# Side-chain changes in a nanobody against a Halanaerobiales phosphoesterase

Target, a phosphoesterase from Halanaerobiales: MKIGVISDTHLPGVGRKLPKKLLEELRKVDLIVHAGDLTEEKYLNCLKSLNEVKAVAGNRDSFPLQEKLNEQLSFEIANKKISVIHGHQFGGRNVLQSLNYSFPESDVIIFGHTHRPVNEELGGKLFFNPGSPTDKRLEKNHTFGIIDIGDKVNGEIKILEEGS

Starting nanobody, numbered sequentially along the chain: EVQLVESGGGLVQAGGSLRLSCVASGIIDSLEFMAWYRQPPGNERDWVATIFPDSTRYADSVKGRFTVSRDNAKNTLYLQMNSLEPEDTATYYCWDLYRDIWGQGTLVTVSS

All structures and binding outcomes described here are computed predictions, not measurements.

## Trial 1: Tyr98→Glu

In the starting design, the first reference, Tyr98 of CDR3 lies against target Lys20 and Leu23 and hydrogen-bonds to Glu24. With glutamate, predicted binding is essentially unchanged, and the reference stands. Glu98 touches only Lys20, which binder Phe33 now also reaches. A negative charge near that lysine may offset the lost ring.

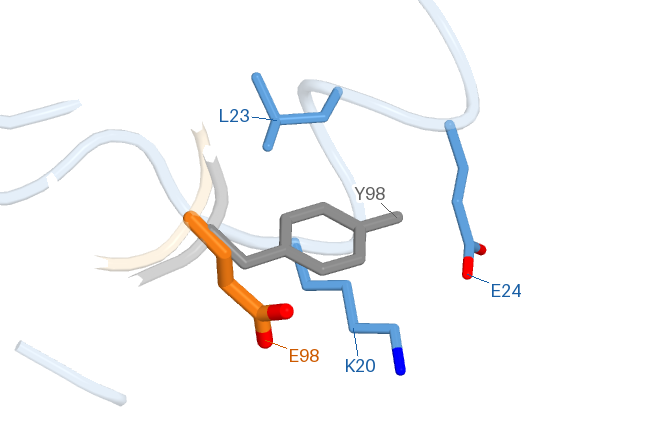
Tyr98→Glu (old side chain gray, new orange) with target Lys20, Leu23 and Glu24 (blue). Only one of the repeated predictions is pictured each time, with dashes for its possible hydrogen bonds; the discussion ignores those that don't recur across predictions.

## Trial 2: Leu97→His, Tyr98→Met, Asp100→Ile

In CDR3, Leu97 contacts target Cys46 and Leu50, Tyr98 meets Lys20, Leu23 and Glu24, and Asp100 forms a salt bridge with Lys42 and a hydrogen bond with Tyr43. The modelled interaction gets stronger, and this variant becomes the reference.

His97 touches target Leu23 and Leu50 and hydrogen-bonds to Ser49 and the Cys46 backbone. Met98 keeps Lys20 and Leu23 and pairs backbones with Leu18, while Ile100 rests against Leu11, Lys17, Leu18 and Tyr43. Added nonpolar contact may help, but no single change can be credited.

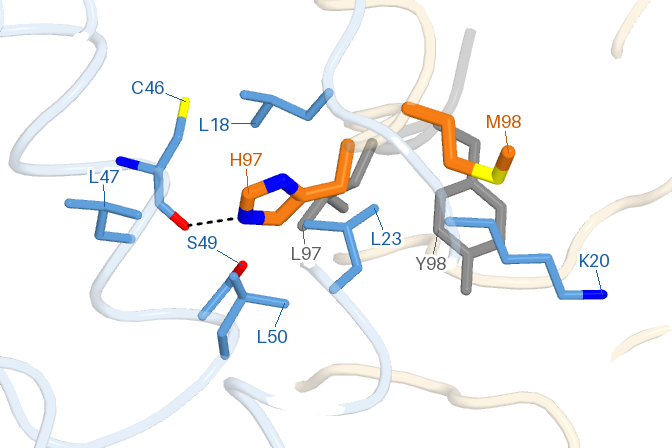
Leu97→His and Tyr98→Met with target Leu18, Lys20, Leu23, Cys46, Ser49 and Leu50.

## Trial 3: Ala35→Gln

Ala35 of CDR1 only grazes target Ser49. Glutamine brings a large predicted loss and is discarded. The complex cannot be modelled reliably, possibly because the longer side chain lacks room.

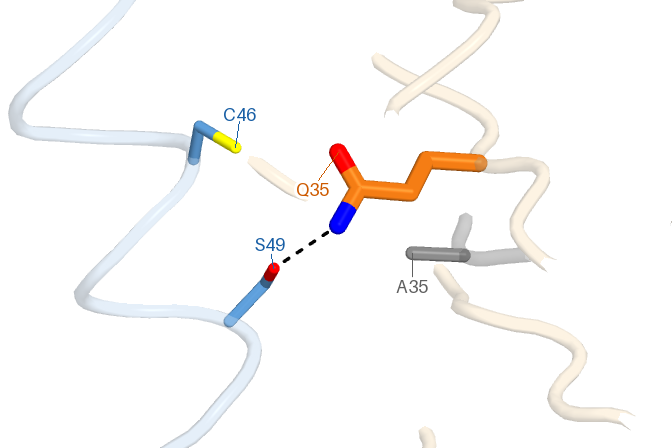
Ala35→Gln with target Cys46 and Ser49.

## Trial 4: Thr50→Asp

Thr50 of CDR2 sits against target Ser49 and hydrogen-bonds to its backbone. Predicted binding is reduced, so threonine stays. Asp50 trades these contacts for a salt bridge to target Arg27. Elsewhere, binder Asp29 gains a salt bridge to target Lys17 and binder Glu44 loses one to Lys68. The new charge pairs apparently cannot replace the fit at Ser49.

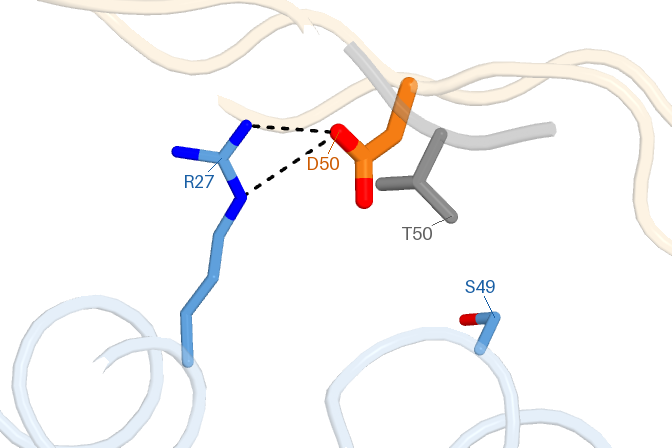
Thr50→Asp with target Arg27 and Ser49.

## Trial 5: Phe33→Pro

Phe33 of CDR1 covers target Lys20, Leu23 and Glu24. Proline is predicted to impair binding severely and is not kept. No dependable binding geometry emerges; losing the aromatic surface and constraining the loop backbone could both contribute.

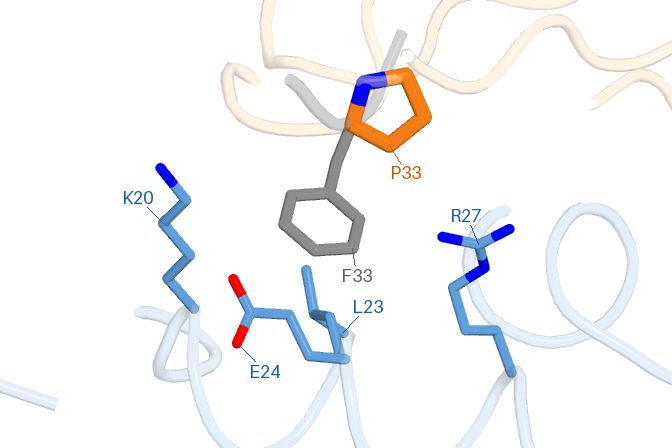
Phe33→Pro with target Lys20, Leu23, Glu24 and Arg27.

## Trial 6: Ala35→Ser, Phe52→Leu, Pro53→Arg

Ala35 brushes target Ser49. In CDR2, Phe52 leans on target Arg27 and Leu50, while Pro53 has no consistent partner. The predicted effect is strongly negative, and the reference is retained. The nanobody's placement becomes uncertain, perhaps through lost packing or a looser CDR2, but the three effects cannot be separated.

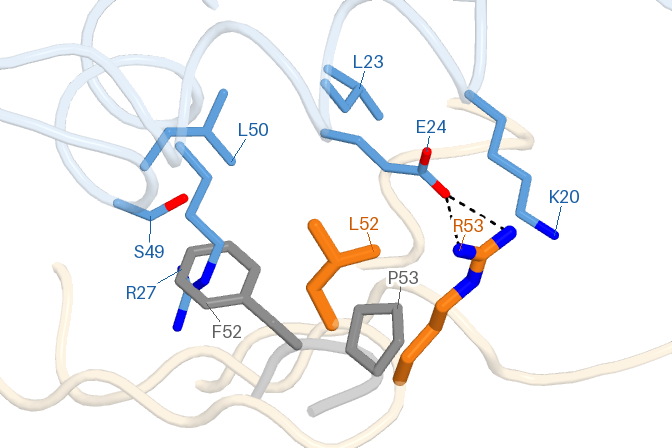
Phe52→Leu and Pro53→Arg with target Leu23, Glu24, Arg27 and Leu50.

## Trial 7: Trp95→Leu

Trp95 of CDR3 contacts target Cys46. With leucine the modelled interaction gets weaker, so tryptophan remains. Leu95 still reaches Cys46, but binder His97 leaves target Leu23, and hydrogen bonds to the target backbone shift from Asn45 and Lys48 to Ser49 and Leu50. The large ring may help seat the nanobody on this helix.

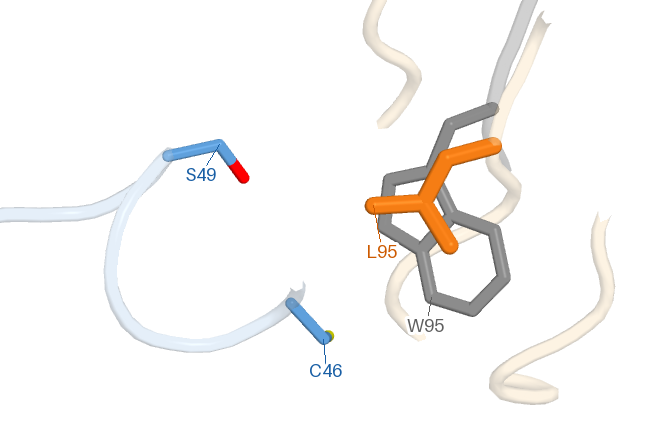
Trp95→Leu with target Cys46 and Ser49.

## Trial 8: Phe52→Ser, His97→Tyr, Ile100→His

Phe52 touches target Arg27 and Leu50; His97 meets Leu23, Cys46, Ser49 and Leu50; and Ile100 lies against Leu11, Lys17, Leu18 and Tyr43. Predicted binding is greatly reduced, and none of the changes is carried forward. With no trustworthy model of the complex, lost nonpolar contact at 52 and 100 and crowding at 97 remain only possibilities.

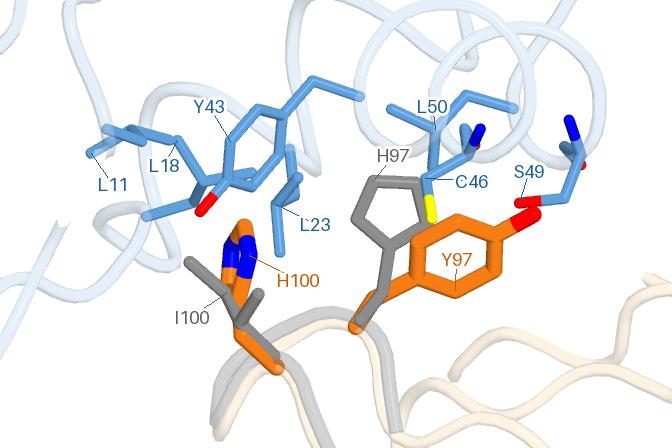
Ile100→His and His97→Tyr, superimposed on the reference pose, with target Leu18, Leu23, Tyr43, Cys46 and Ser49.

## Trial 9: His97→Ser

His97 spans target Leu23 and Leu50 and hydrogen-bonds to Ser49 and the Cys46 backbone. Serine gives a large predicted gain and enters the reference. Ser97 keeps only the Ser49 bond, and binder Arg45 loses its bond to target Asn45. However, binder Trp95 and Ile100 now reach target Lys42, and Ile100 also meets Cys46. A smaller residue probably lets CDR3 settle better against the helix.

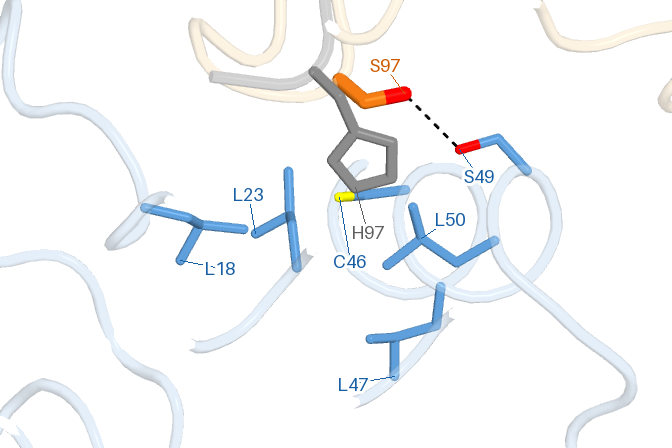
His97→Ser with target Leu23, Cys46, Ser49 and Leu50.

## Trial 10: Glu32→Pro, Phe33→His, Ile100→Phe

In CDR1, Glu32 forms a salt bridge with target Lys20, and Phe33 touches Leu23 and Glu24. Ile100 contacts target Leu18, Lys42, Tyr43 and Cys46. The modelled interaction gets much weaker, and the variant is dropped.

Pro32 has no stable contact, His33 moves to target Ser49 and Leu50, and Phe100 exchanges Leu18 for Lys17. Release of CDR1 from the Lys20 helix is a plausible cause, although no change is tested alone.

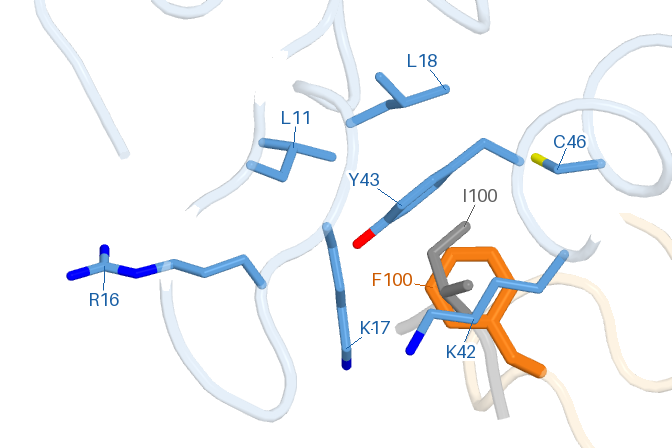
Ile100→Phe with target Lys17, Leu18, Lys42, Tyr43 and Cys46.

## Trial 11: Met98→Tyr

Met98 touches target Lys20 and Leu23 and shares a backbone hydrogen bond with Leu18. Restoring tyrosine is predicted to improve binding, making this the reference. Tyr98 lies along target Lys17, Lys20 and Leu23, although both it and binder Ile100 lose Leu18. The ring likely offers a broader surface to the leucine and the lysines' aliphatic stems.

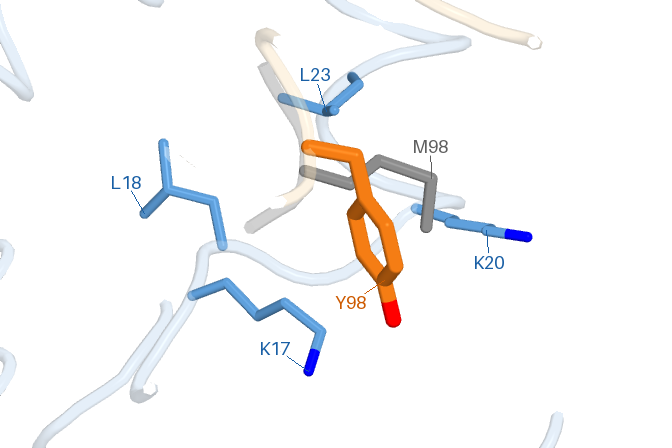
Met98→Tyr with target Lys17, Leu18, Lys20 and Leu23.

## Trial 12: Tyr98→Asp

Aspartate replaces the ring that covers target Lys17, Lys20 and Leu23. The result is a predicted loss, and tyrosine stays. Asp98 reaches only Lys20, while binder Phe33 adds target Arg27 and Leu50. Aspartate may be too short to compensate as glutamate seemingly does in trial 1, though the surrounding CDR3 also differs.

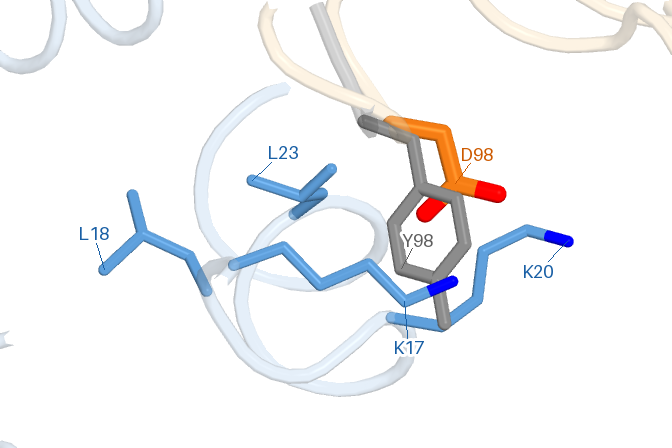
Tyr98→Asp with target Lys17, Leu18, Lys20 and Leu23.

## Trial 13: Tyr98→Gln

The same tyrosine, against target Lys17, Lys20 and Leu23, becomes a neutral amide. The predicted effect is negative, leaving the reference in place. Gln98 keeps Lys17 and Leu23 and hydrogen-bonds to the Leu18 backbone, but loses Lys20, and binder Arg99 approaches the like-charged Lys17. In this setting the new bonds appear to be worth less than the ring's packing.

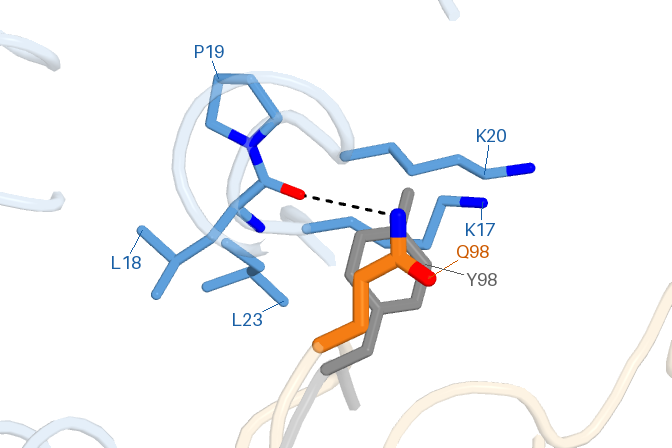
Tyr98→Gln with target Lys17, Leu18, Lys20 and Leu23.

## Trial 14: Phe33→Tyr, Ser55→Arg, Arg99→Ala

Phe33 contacts target Leu23 and Glu24, Ser55 of CDR2 hydrogen-bonds to Arg27, and Arg99 of CDR3 skims Lys17. Together the changes are predicted to impair binding and are set aside. Tyr33 meets target Leu23, Arg27 and Leu50, and Ala99 remains peripheral. Arg55 bonds to the Arg27 backbone but brings two positive charges together, which may contribute to the loss.

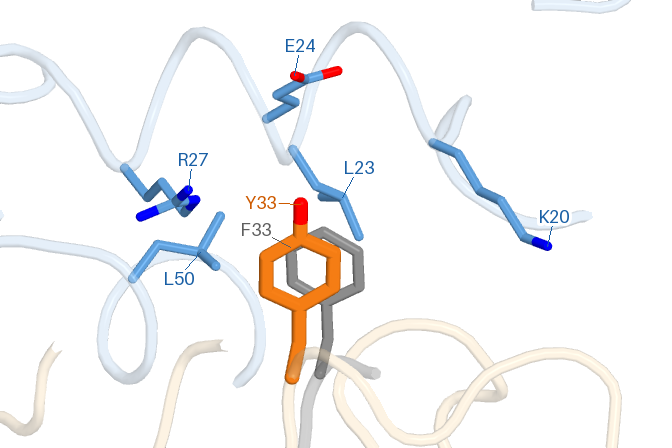
Phe33→Tyr with target Leu23, Glu24, Arg27 and Leu50.

## Trial 15: Ile100→Val

Ile100 rests on target Lys42, Tyr43 and Cys46. Predicted binding is about the same with valine, and the reference keeps isoleucine. Val100 retains Lys42 and Tyr43, suggesting that its reaching Cys46 matters little.

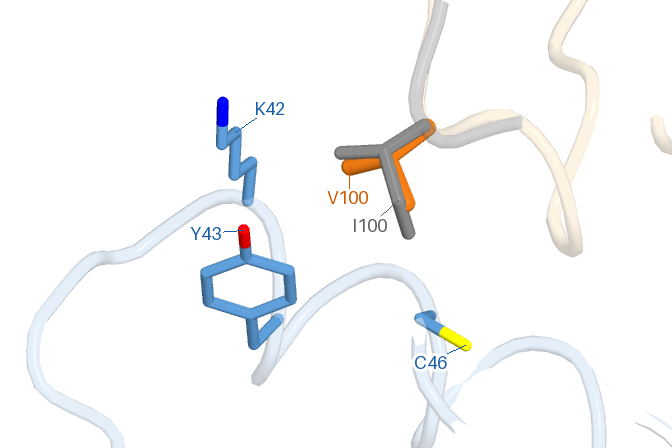
Ile100→Val with target Lys42, Tyr43 and Cys46.

## Final design: Leu97→Ser and Asp100→Ile

The best design comes from trial 11. Its interface is confidently modelled, and predicted binding is greatly improved over the start.

Final sequence: EVQLVESGGGLVQAGGSLRLSCVASGIIDSLEFMAWYRQPPGNERDWVATIFPDSTRYADSVKGRFTVSRDNAKNTLYLQMNSLEPEDTATYYCWDSYRIIWGQGTLVTVSS

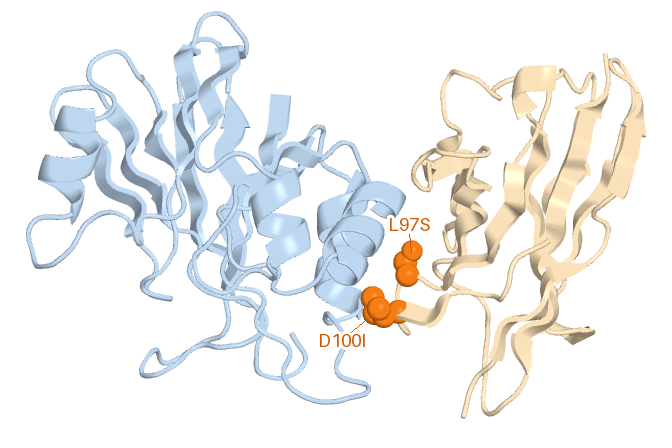
The final complex, with the target pale blue, the nanobody pale orange and the changed side chains, Ser97 and Ile100, as orange spheres.

The predictions favor a CDR3 that fits closely against the target helices bearing Lys20 and Ser49. This means bulky tryptophan at 95, small polar serine at 97, tyrosine at 98 against target Lys17, Lys20 and Leu23, and isoleucine or valine at 100 against Lys42 and Tyr43.

They also favor keeping binder Phe33 over target Leu23, and small Ala35 and hydrogen-bonding Thr50 beside Ser49. Support for binder Glu32, Phe52 and Ser55 is less direct, since these are changed only in combination. The predictions argue against proline at 33, glutamine at 35, aspartate at 50, leucine at 95, bulk at 97, and aspartate or glutamine at 98. In these models, an extra hydrogen bond or salt bridge does not reliably repay lost packing.